User: The target is an anti-sigma factor antagonist from an Oscillospiraceae bacterium.

Target sequence: MNSDSSVEIVTQGKTVTAYLKGEIDHHNAGALRQRIDEAVTHRQPEILSLDFAGVSFMDSSGIGLVMGRYRLIENTGCQFYITNLSPHAYKVMQLAGLEKIAMLKKRKDERK

Starting nanobody, numbered sequentially along the chain: EVQLVESGGGLVQAGGSLRLSCVASGIDIGRYAWAWYRQPPGNERDWVATIFDDETNGADSVKGRFTVSRDNAKNTLYLQMNSLEPEDTATYYCWDALHEIWGQGTLVTVSS

The two are predicted to dock like this:
Amino acid sequence: MNSDSSVEIVTQGKTVTAYLKGEIDHHNAGALRQRIDEAVTHRQPEILSLDFAGVSFMDSSGIGLVMGRYRLIENTGCQFYITNLSPHAYKVMQLAGLEKIAMLKKRKDERK
Amino acid sequence: EVQLVESGGGLVQAGGSLRLSCVASGIDIGRYAWAWYRQPPGNERDWVATIFDDETNGADSVKGRFTVSRDNAKNTLYLQMNSLEPEDTATYYCWDALHEIWGQGTLVTVSS
């Protein structure tokens, strides 16, 4: 399993955006969760966004990333976005019921 | 190959309880996201609840009445259904988010 993954945290005003990159699986999801949680706890944002544009592969650990971050912010009034999902990732997250806890956005169709 | 087998359905009176089981083979349920769906007679499948690790989320219509859990030693996913109502009558399916695999379903009938 390729363990090359990272997250870049960008804070702008009251928005925290976590740009996920590489492959997300159960080997590396814990470190990604910790980085995002530290940023959210420190900044207490009004908007949290998880951006998937740089994600090349995702197993069901991506569902866990979303559910766990929702638990962290659910009683804070923070809005929760999941952006730039591939069509497959979007469908998987829909089937897991995640539209009930976050705004799911697909990538724009930029023919590659 | 991955297989999911639901069991535990049956006829129960309103106000009663049932526990559904989903036994998985070919995968380890502790590392993946799992969901329960239900299909009422003549209707589309509706999401019931999702579990990943210790994180759970369920539909508003079943919150407080249904609990999803797992037993990693038995490779089994459970749906505990309490305070059943006639509108809970449906065929219940478990679903594996990663492989997009459904079980065969187990019928639950709630009589008034």

Every structure here is modeled, and every verdict on binding is a prediction drawn from the modeled interface, not a measurement.

The first round puts asparagine in place of Ala97, in the nanobody's CDR3. What happens?

Reply: The change is predicted to be deleterious. Ala97 only grazes the target's Ile63 and Val92, and with asparagine the complex cannot be modeled with confidence. A larger, polar group may fit poorly beside those hydrophobic residues. The starting design remains the template, the best design so far, on which each round builds.

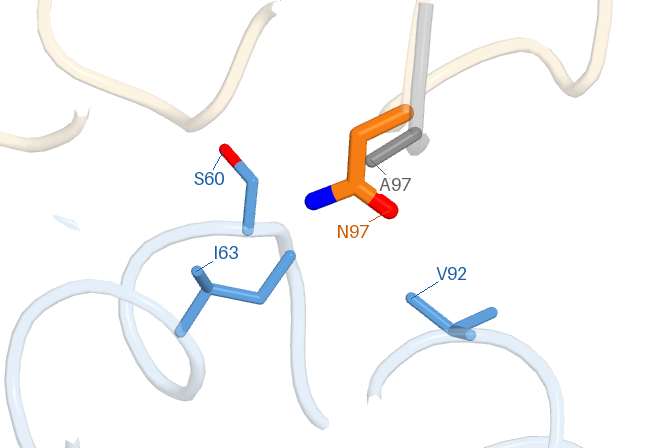
Asparagine (orange) in place of Ala97 (gray), overlaid on the starting design's pose, with the target's Ser60, Ile63 and Val92 in blue. In every panel, a dashed line is a polar contact in that particular model; the description keeps to bonds found in a majority of the models.

User: What about glutamate in place of the nanobody's Leu98, also in CDR3?

Reply: The calculation strongly favors it. Leucine lies against the target's Asp59, and glutamate keeps that contact while adding a hydrogen bond to the backbone of the target's Ser60. A hydrogen-bond acceptor probably suits this polar spot better than a hydrocarbon does, despite the neighboring negative charge. Glu98 enters the template.

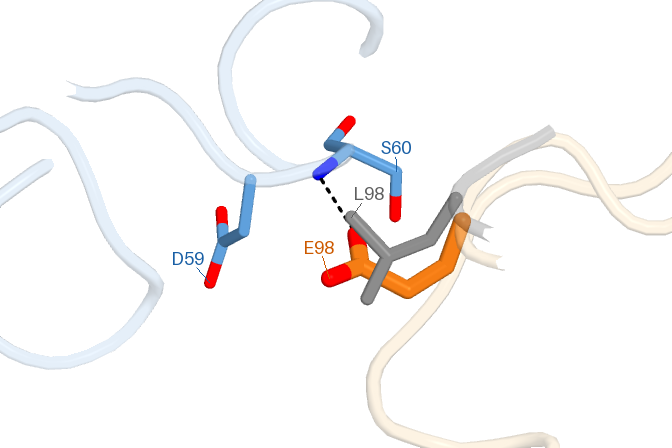
Glutamate in place of Leu98, with the target's Asp59 and Ser60.

User: Next is arginine in place of Tyr32 in CDR1, with serine in place of Thr50 in CDR2.

Reply: The predicted effect is strongly negative, so the template stands. Either residue at position 32 merely brushes the target's Ser60. Serine keeps Thr50's contact with the target's Met67 and its hydrogen bond to the Ala96 backbone, but loses the packing against Ala96. Threonine's methyl group may matter, though the arginine could also be responsible.

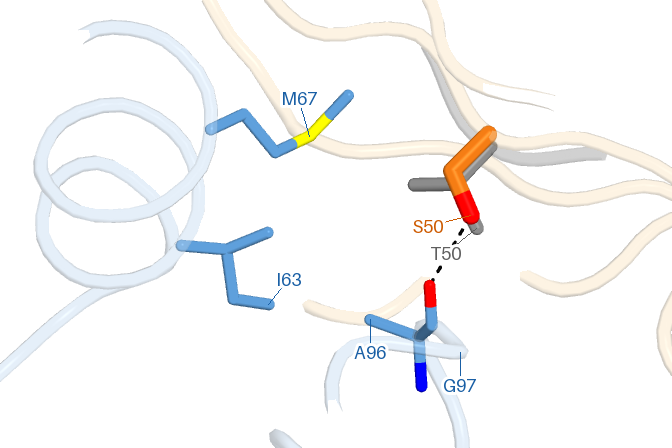
Serine in place of Thr50, with the target's Ile63, Met67, Ala96 and Gly97.

User: How does aspartate in place of Glu55, in CDR2, fare?

Reply: It is predicted to be beneficial and is carried forward. Both acids rest against the target's Met67, but in this model the shorter one lacks glutamate's salt bridge to the target's Arg71. Elsewhere, the nanobody's Tyr32 settles against the target's Ser60. These contacts do not clearly explain the gain.

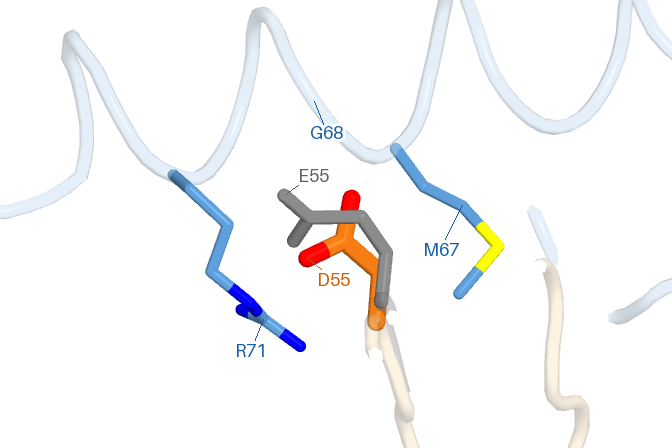
Aspartate in place of Glu55, with the target's Met67, Gly68 and Arg71.

User: And tyrosine in place of Phe52, in the same loop?

Reply: The change is predicted to be neutral, and Phe52 stays. Both rings cover the target's Ser61 and Gly64, where a missing side chain leaves room to approach the helix. Tyrosine gives up a contact with the target's His26 at no evident cost.

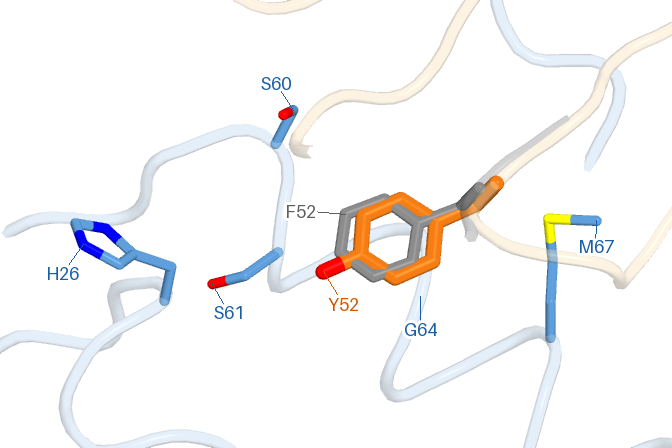
Tyrosine in place of Phe52, with the target's His26, Ser60, Ser61, Gly64 and Met67.

User: Now histidine in place of Tyr32, together with leucine in place of Asn57 in CDR2.

Reply: The calculation favors the pair, and both join the template. Histidine touches the target's Ser60 more lightly than tyrosine does. Asn57 only skims the target around Met67 and Ile101, whereas leucine nestles against Ile101, and the nanobody's Asp55 gains contact with the target's Arg71. The new hydrophobic pairing is a plausible cause, but neither change is tested alone.

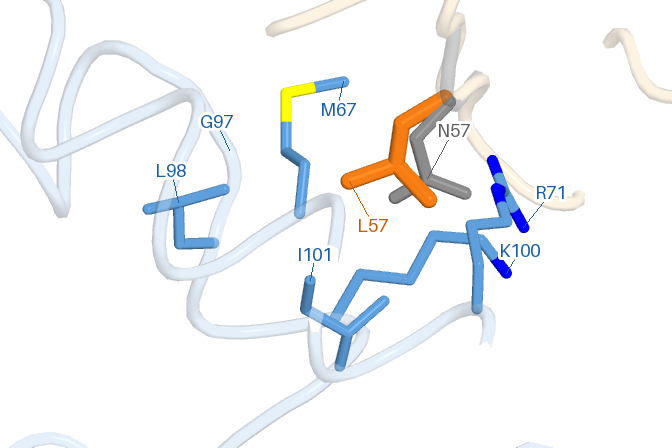
Leucine in place of Asn57, with the target's Met67, Arg71, Gly97, Leu98, Lys100 and Ile101.

User: What of aspartate in place of Leu57, with glycine in place of Glu98?

Reply: Together they are predicted to be highly deleterious. Aspartate loses the packing against the target's Ile101 and makes only glancing contacts, even with the target's positively charged Arg71 and Lys100 nearby. Glycine gives up Glu98's contact with the target's Asp59 and its hydrogen bonds, which in this template reach both the backbone and side chain of Ser60. Either loss could account for the drop, and the template keeps Leu57 and Glu98.

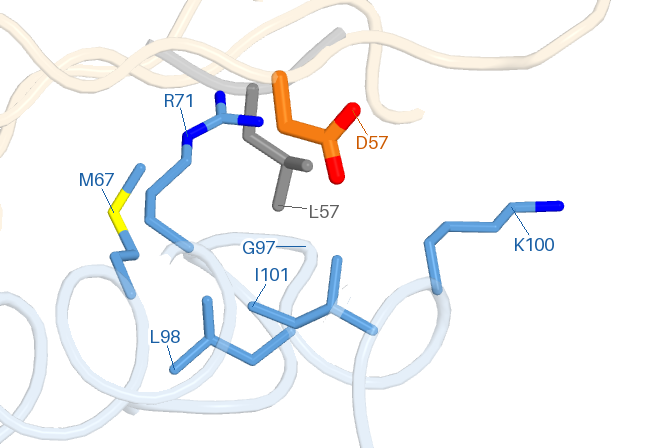
Aspartate in place of Leu57, with the target's Met67, Arg71, Lys100 and Ile101.

User: Suppose we have aspartate in place of Ala33, in CDR1, and phenylalanine in place of Leu57.

Reply: That pair is strongly disfavored by the calculation and is dropped. Ala33 hydrogen-bonds through its backbone to the target's Ser60 and sits against Ile63. Aspartate touches both but loses the bond, and it brings a charge to a hydrophobic residue. Phenylalanine trades the target's Ile101 for its Met67, Gly97 and Leu98. The nanobody's Glu98 also loses its bonds to Ser60, so disruption there may be part of the cost.

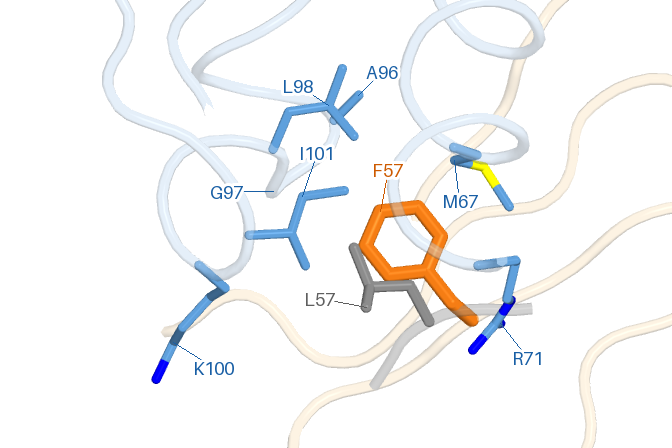
Phenylalanine in place of Leu57, with the target's Met67, Gly97, Leu98 and Ile101.

User: What follows from asparagine in place of Phe52, plus alanine in place of Leu57?

Reply: The predicted effect is negative and large, and neither is kept. Asparagine still meets the target's Gly64 but no longer Ser61, and alanine scarcely reaches the target's Ile101. The nanobody's Asp55 also loses its packing and the salt bridge it makes with the target's Arg71 in this template. Shrinking both hydrophobic side chains probably leaves CDR2 poorly seated.

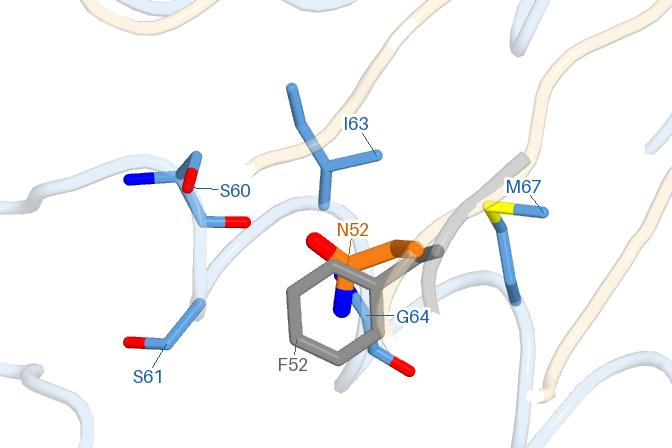
Asparagine in place of Phe52, with the target's Ser60, Ser61, Ile63, Gly64 and Met67.

User: How about tyrosine in place of Gly58, in CDR2?

Reply: The calculation shows no real preference, so Gly58 remains. Glycine has no consistent contact with the target, and tyrosine only grazes the target's Lys100, while the nanobody's Phe52 picks up the target's Ser60. Position 58 seems too peripheral for a ring to add much.

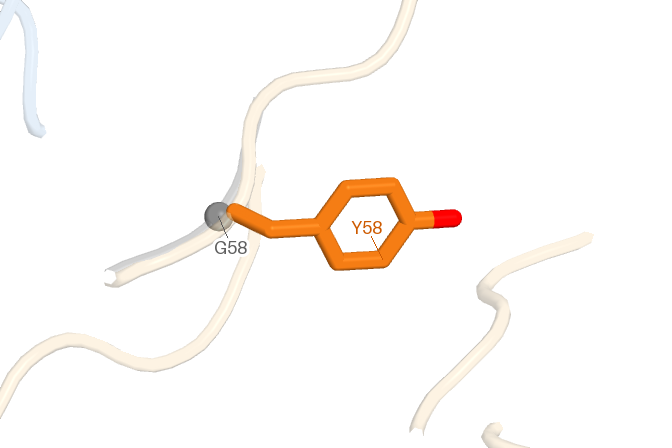
Tyrosine in place of Gly58, with no target residue near enough to be drawn.

User: Then lysine in place of Ala35, in CDR1, with glycine in place of Ala97?

Reply: This is predicted to be severely deleterious, and the template is unchanged. Ala35 lies lightly against the target's Leu95, and Ala97 against its Ser60, Ile63 and Val92. The variant yields no reliable model of the complex. Lysine may force a long, charged chain into a hydrophobic space, or glycine may loosen CDR3.

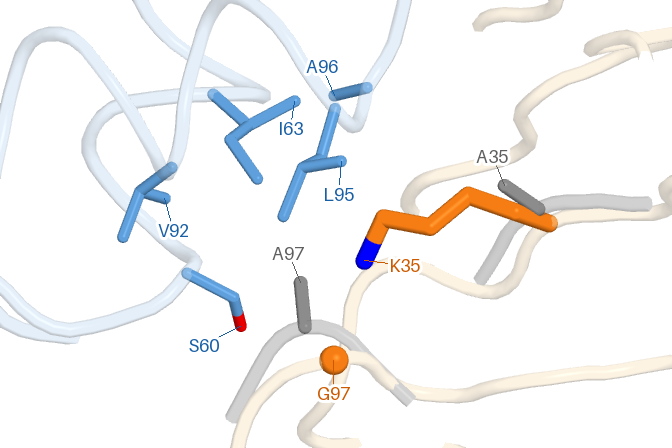
Lysine in place of Ala35 and glycine in place of Ala97, with the target's Ser60, Ile63, Val92, Leu95 and Ala96.

User: What if tyrosine in place of Gly58 comes with glutamine in place of Glu98?

Reply: The combination is predicted to be neutral and is not adopted. Tyrosine again just brushes the target's Lys100. Glutamine preserves glutamate's contact with the target's Asp59 and its hydrogen bonds to Ser60, while removing the like-charge pairing with Asp59. Since the tyrosine is neutral alone, position 98 appears to depend on hydrogen bonding more than on charge.

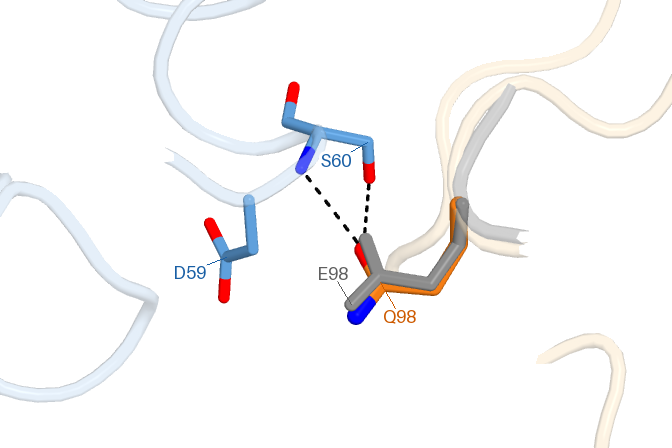
Glutamine in place of Glu98, with the target's Asp59 and Ser60.

User: And glutamine in place of His32?

Reply: The predicted effect is negligible, so His32 stays. Each makes only faint contact with the target's Ser60, which may be why they are interchangeable. The nanobody's Thr50 loses its contact with the target's Met67 without apparent penalty.

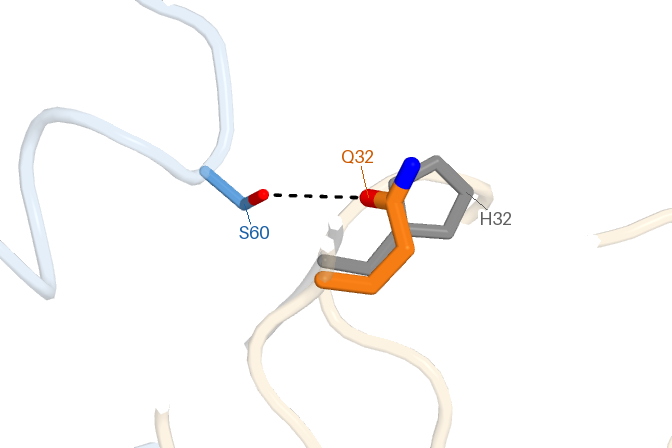
Glutamine in place of His32, with the target's Ser60.

User: What does proline in place of Leu57 do?

Reply: The calculation disfavors it, and leucine is retained. Proline touches the target's Met67 instead of Ile101. The nanobody's Phe52 gains the target's Ser60, but Asp55 loses its packing against the target's Arg71, and Thr56 loses its backbone hydrogen bond to that arginine. Proline probably both falls short of Ile101 and bends the loop.

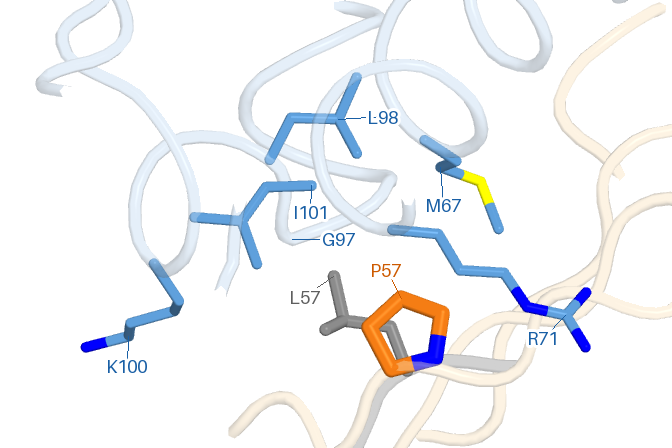
Proline in place of Leu57, with the target's Met67, Arg71 and Ile101.

User: Next, leucine in place of Trp34 in CDR1, with tyrosine in place of His99 in CDR3.

Reply: The predicted effect is positive, and the template takes both. Neither position makes lasting contact with the target, before or after. The nanobody's Phe52 gains the target's Ser60, while Asp55 loses packing against the target's Arg71. The loops may be positioned differently, but the contacts neither explain the gain nor show which change supplies it.

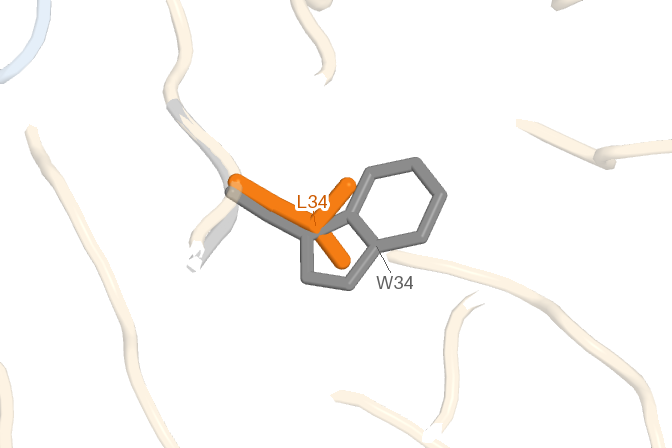
Leucine in place of Trp34, with no target residue close enough to show.

User: How does glutamine in place of Asp55 compare?

Reply: It is predicted to be neutral, leaving Asp55 in the template. Both touch the target's Met67. Glutamine exchanges aspartate's salt bridge with the target's Arg71 for hydrogen bonds to the backbone of the target's Gly64 and Gly68. One kind of polar contact seems able to stand in for the other.

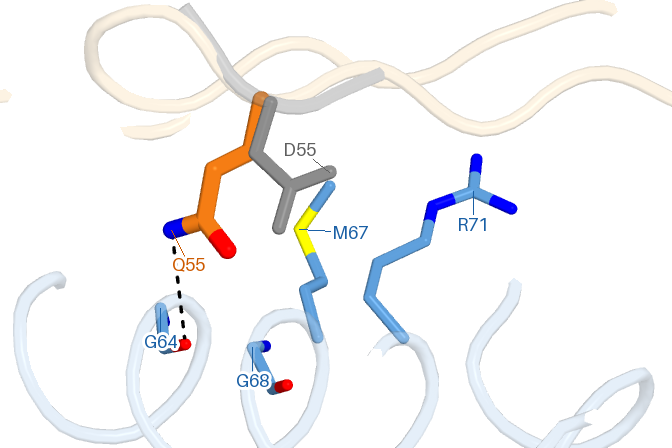
Glutamine in place of Asp55, with the target's Gly64, Met67, Gly68 and Arg71.

User: What about tryptophan in place of Phe52, with tyrosine in place of Ala97?

Reply: The calculation disfavors this by a wide margin, so neither is carried forward. Tryptophan covers the target's Ser60, Ser61 and Gly64, as phenylalanine does. Tyrosine presses against the target's Ile63, Leu95 and Ala96 and hydrogen-bonds to the backbone of the latter two. The nanobody's Arg31, Asp55 and Leu57 gain contacts too, but its Trp95 loses packing against the target's Ala96, and its Glu100 against the target's His88. The added bulk may crowd CDR3, so extra contacts need not mean a better fit.

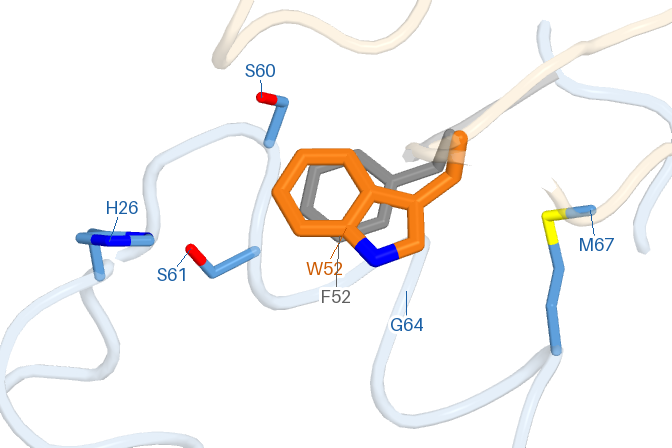
Tryptophan in place of Phe52, with the target's His26, Ser60, Ser61, Gly64 and Met67.

User: And leucine in place of Phe52?

Reply: The predicted effect is essentially nil, and Phe52 is kept. Leucine holds on to the target's Ser60 but swaps Ser61 and Gly64 for Ile63 and Met67. The nanobody's Asp55 and Glu98 gain packing against the target's Arg71 and Ser60, respectively. Hydrophobic bulk seems sufficient here, even without a ring.

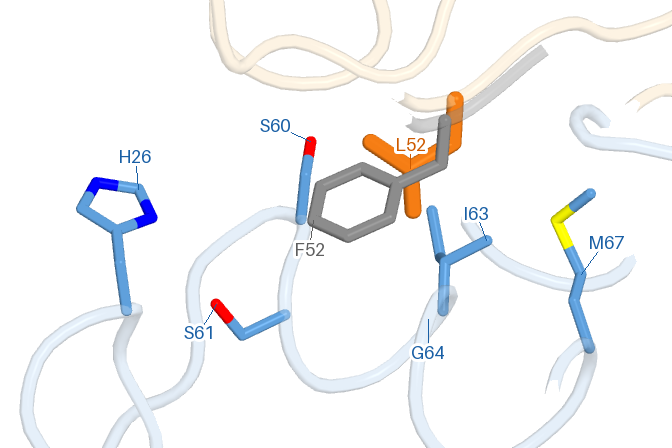
Leucine in place of Phe52, with the target's Ser60, Ser61, Ile63, Gly64 and Met67.

User: What does tyrosine in place of Phe52 do on this template?

Reply: Once more it is predicted to be neutral, so the template stands. Both rings lie over the target's Ser60, Ser61 and Gly64, and the hydroxyl adds no hydrogen bond to the target.

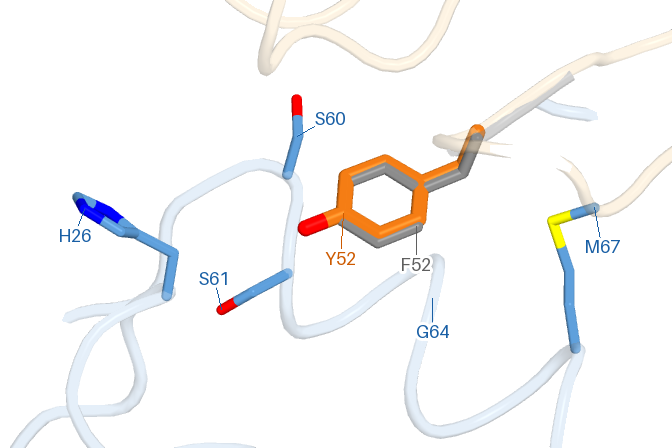
Tyrosine in place of Phe52, with the target's His26, Ser60, Ser61, Gly64 and Met67.

User: Which design is best overall, and what does this target want from a binder?

Reply: The best is the current template, carrying His32, Leu34, Asp55, Leu57, Glu98 and Tyr99. It is strongly favored over the start by the calculation, and its interface is modeled with confidence.

Final sequence: EVQLVESGGGLVQAGGSLRLSCVASGIDIGRHALAWYRQPPGNERDWVATIFDDDTLGADSVKGRFTVSRDNAKNTLYLQMNSLEPEDTATYYCWDAEYEIWGQGTLVTVSS

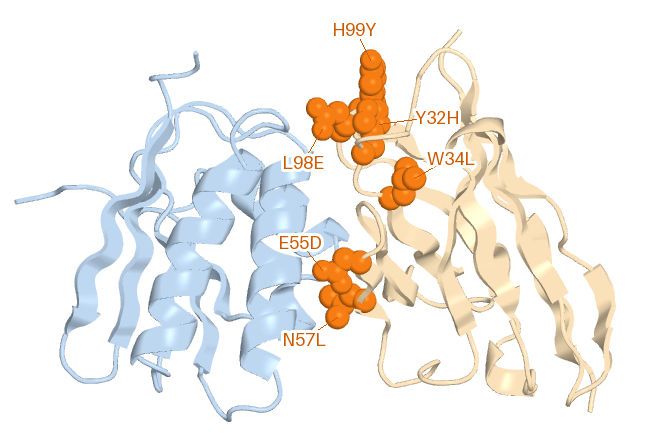
The final complex, with the target in pale blue, the nanobody in pale orange and side chains that differ from the start as orange spheres.

The predictions favor hydrophobic cover for the target's helices, with polar contacts alongside. The nanobody's Tyr37, Trp47 and Trp95, which are never varied, cover the target's stretch from Val92 to Lys100, while its Arg31 and Glu100 meet the target's His26 and His88. Thr50 holds the target's Met67 and Ala96, and the backbones of Ala33 and Thr56 bond to the target's Ser60 and Arg71.

The clearest predicted gain comes from a hydrogen-bonding side chain at nanobody position 98, facing the target's Ser60, where glutamine appears to serve as well as glutamate. Position 52 accepts phenylalanine, tyrosine or leucine. Position 55 does as well with glutamine as with aspartate, which is favored over glutamate. At 57, the predictions favor leucine, reaching the target's Ile101. Leu34 and Tyr99 are favored as a pair, despite lying outside the contact surface.

They argue against proline at nanobody position 57 and asparagine at 97, where alanine is the safest choice. Charges at 33 or 35, arginine at 32, serine at 50, asparagine or tryptophan at 52, aspartate, alanine or phenylalanine at 57, glycine or tyrosine at 97 and glycine at 98 also call for caution, though each appears only within a disfavored pair.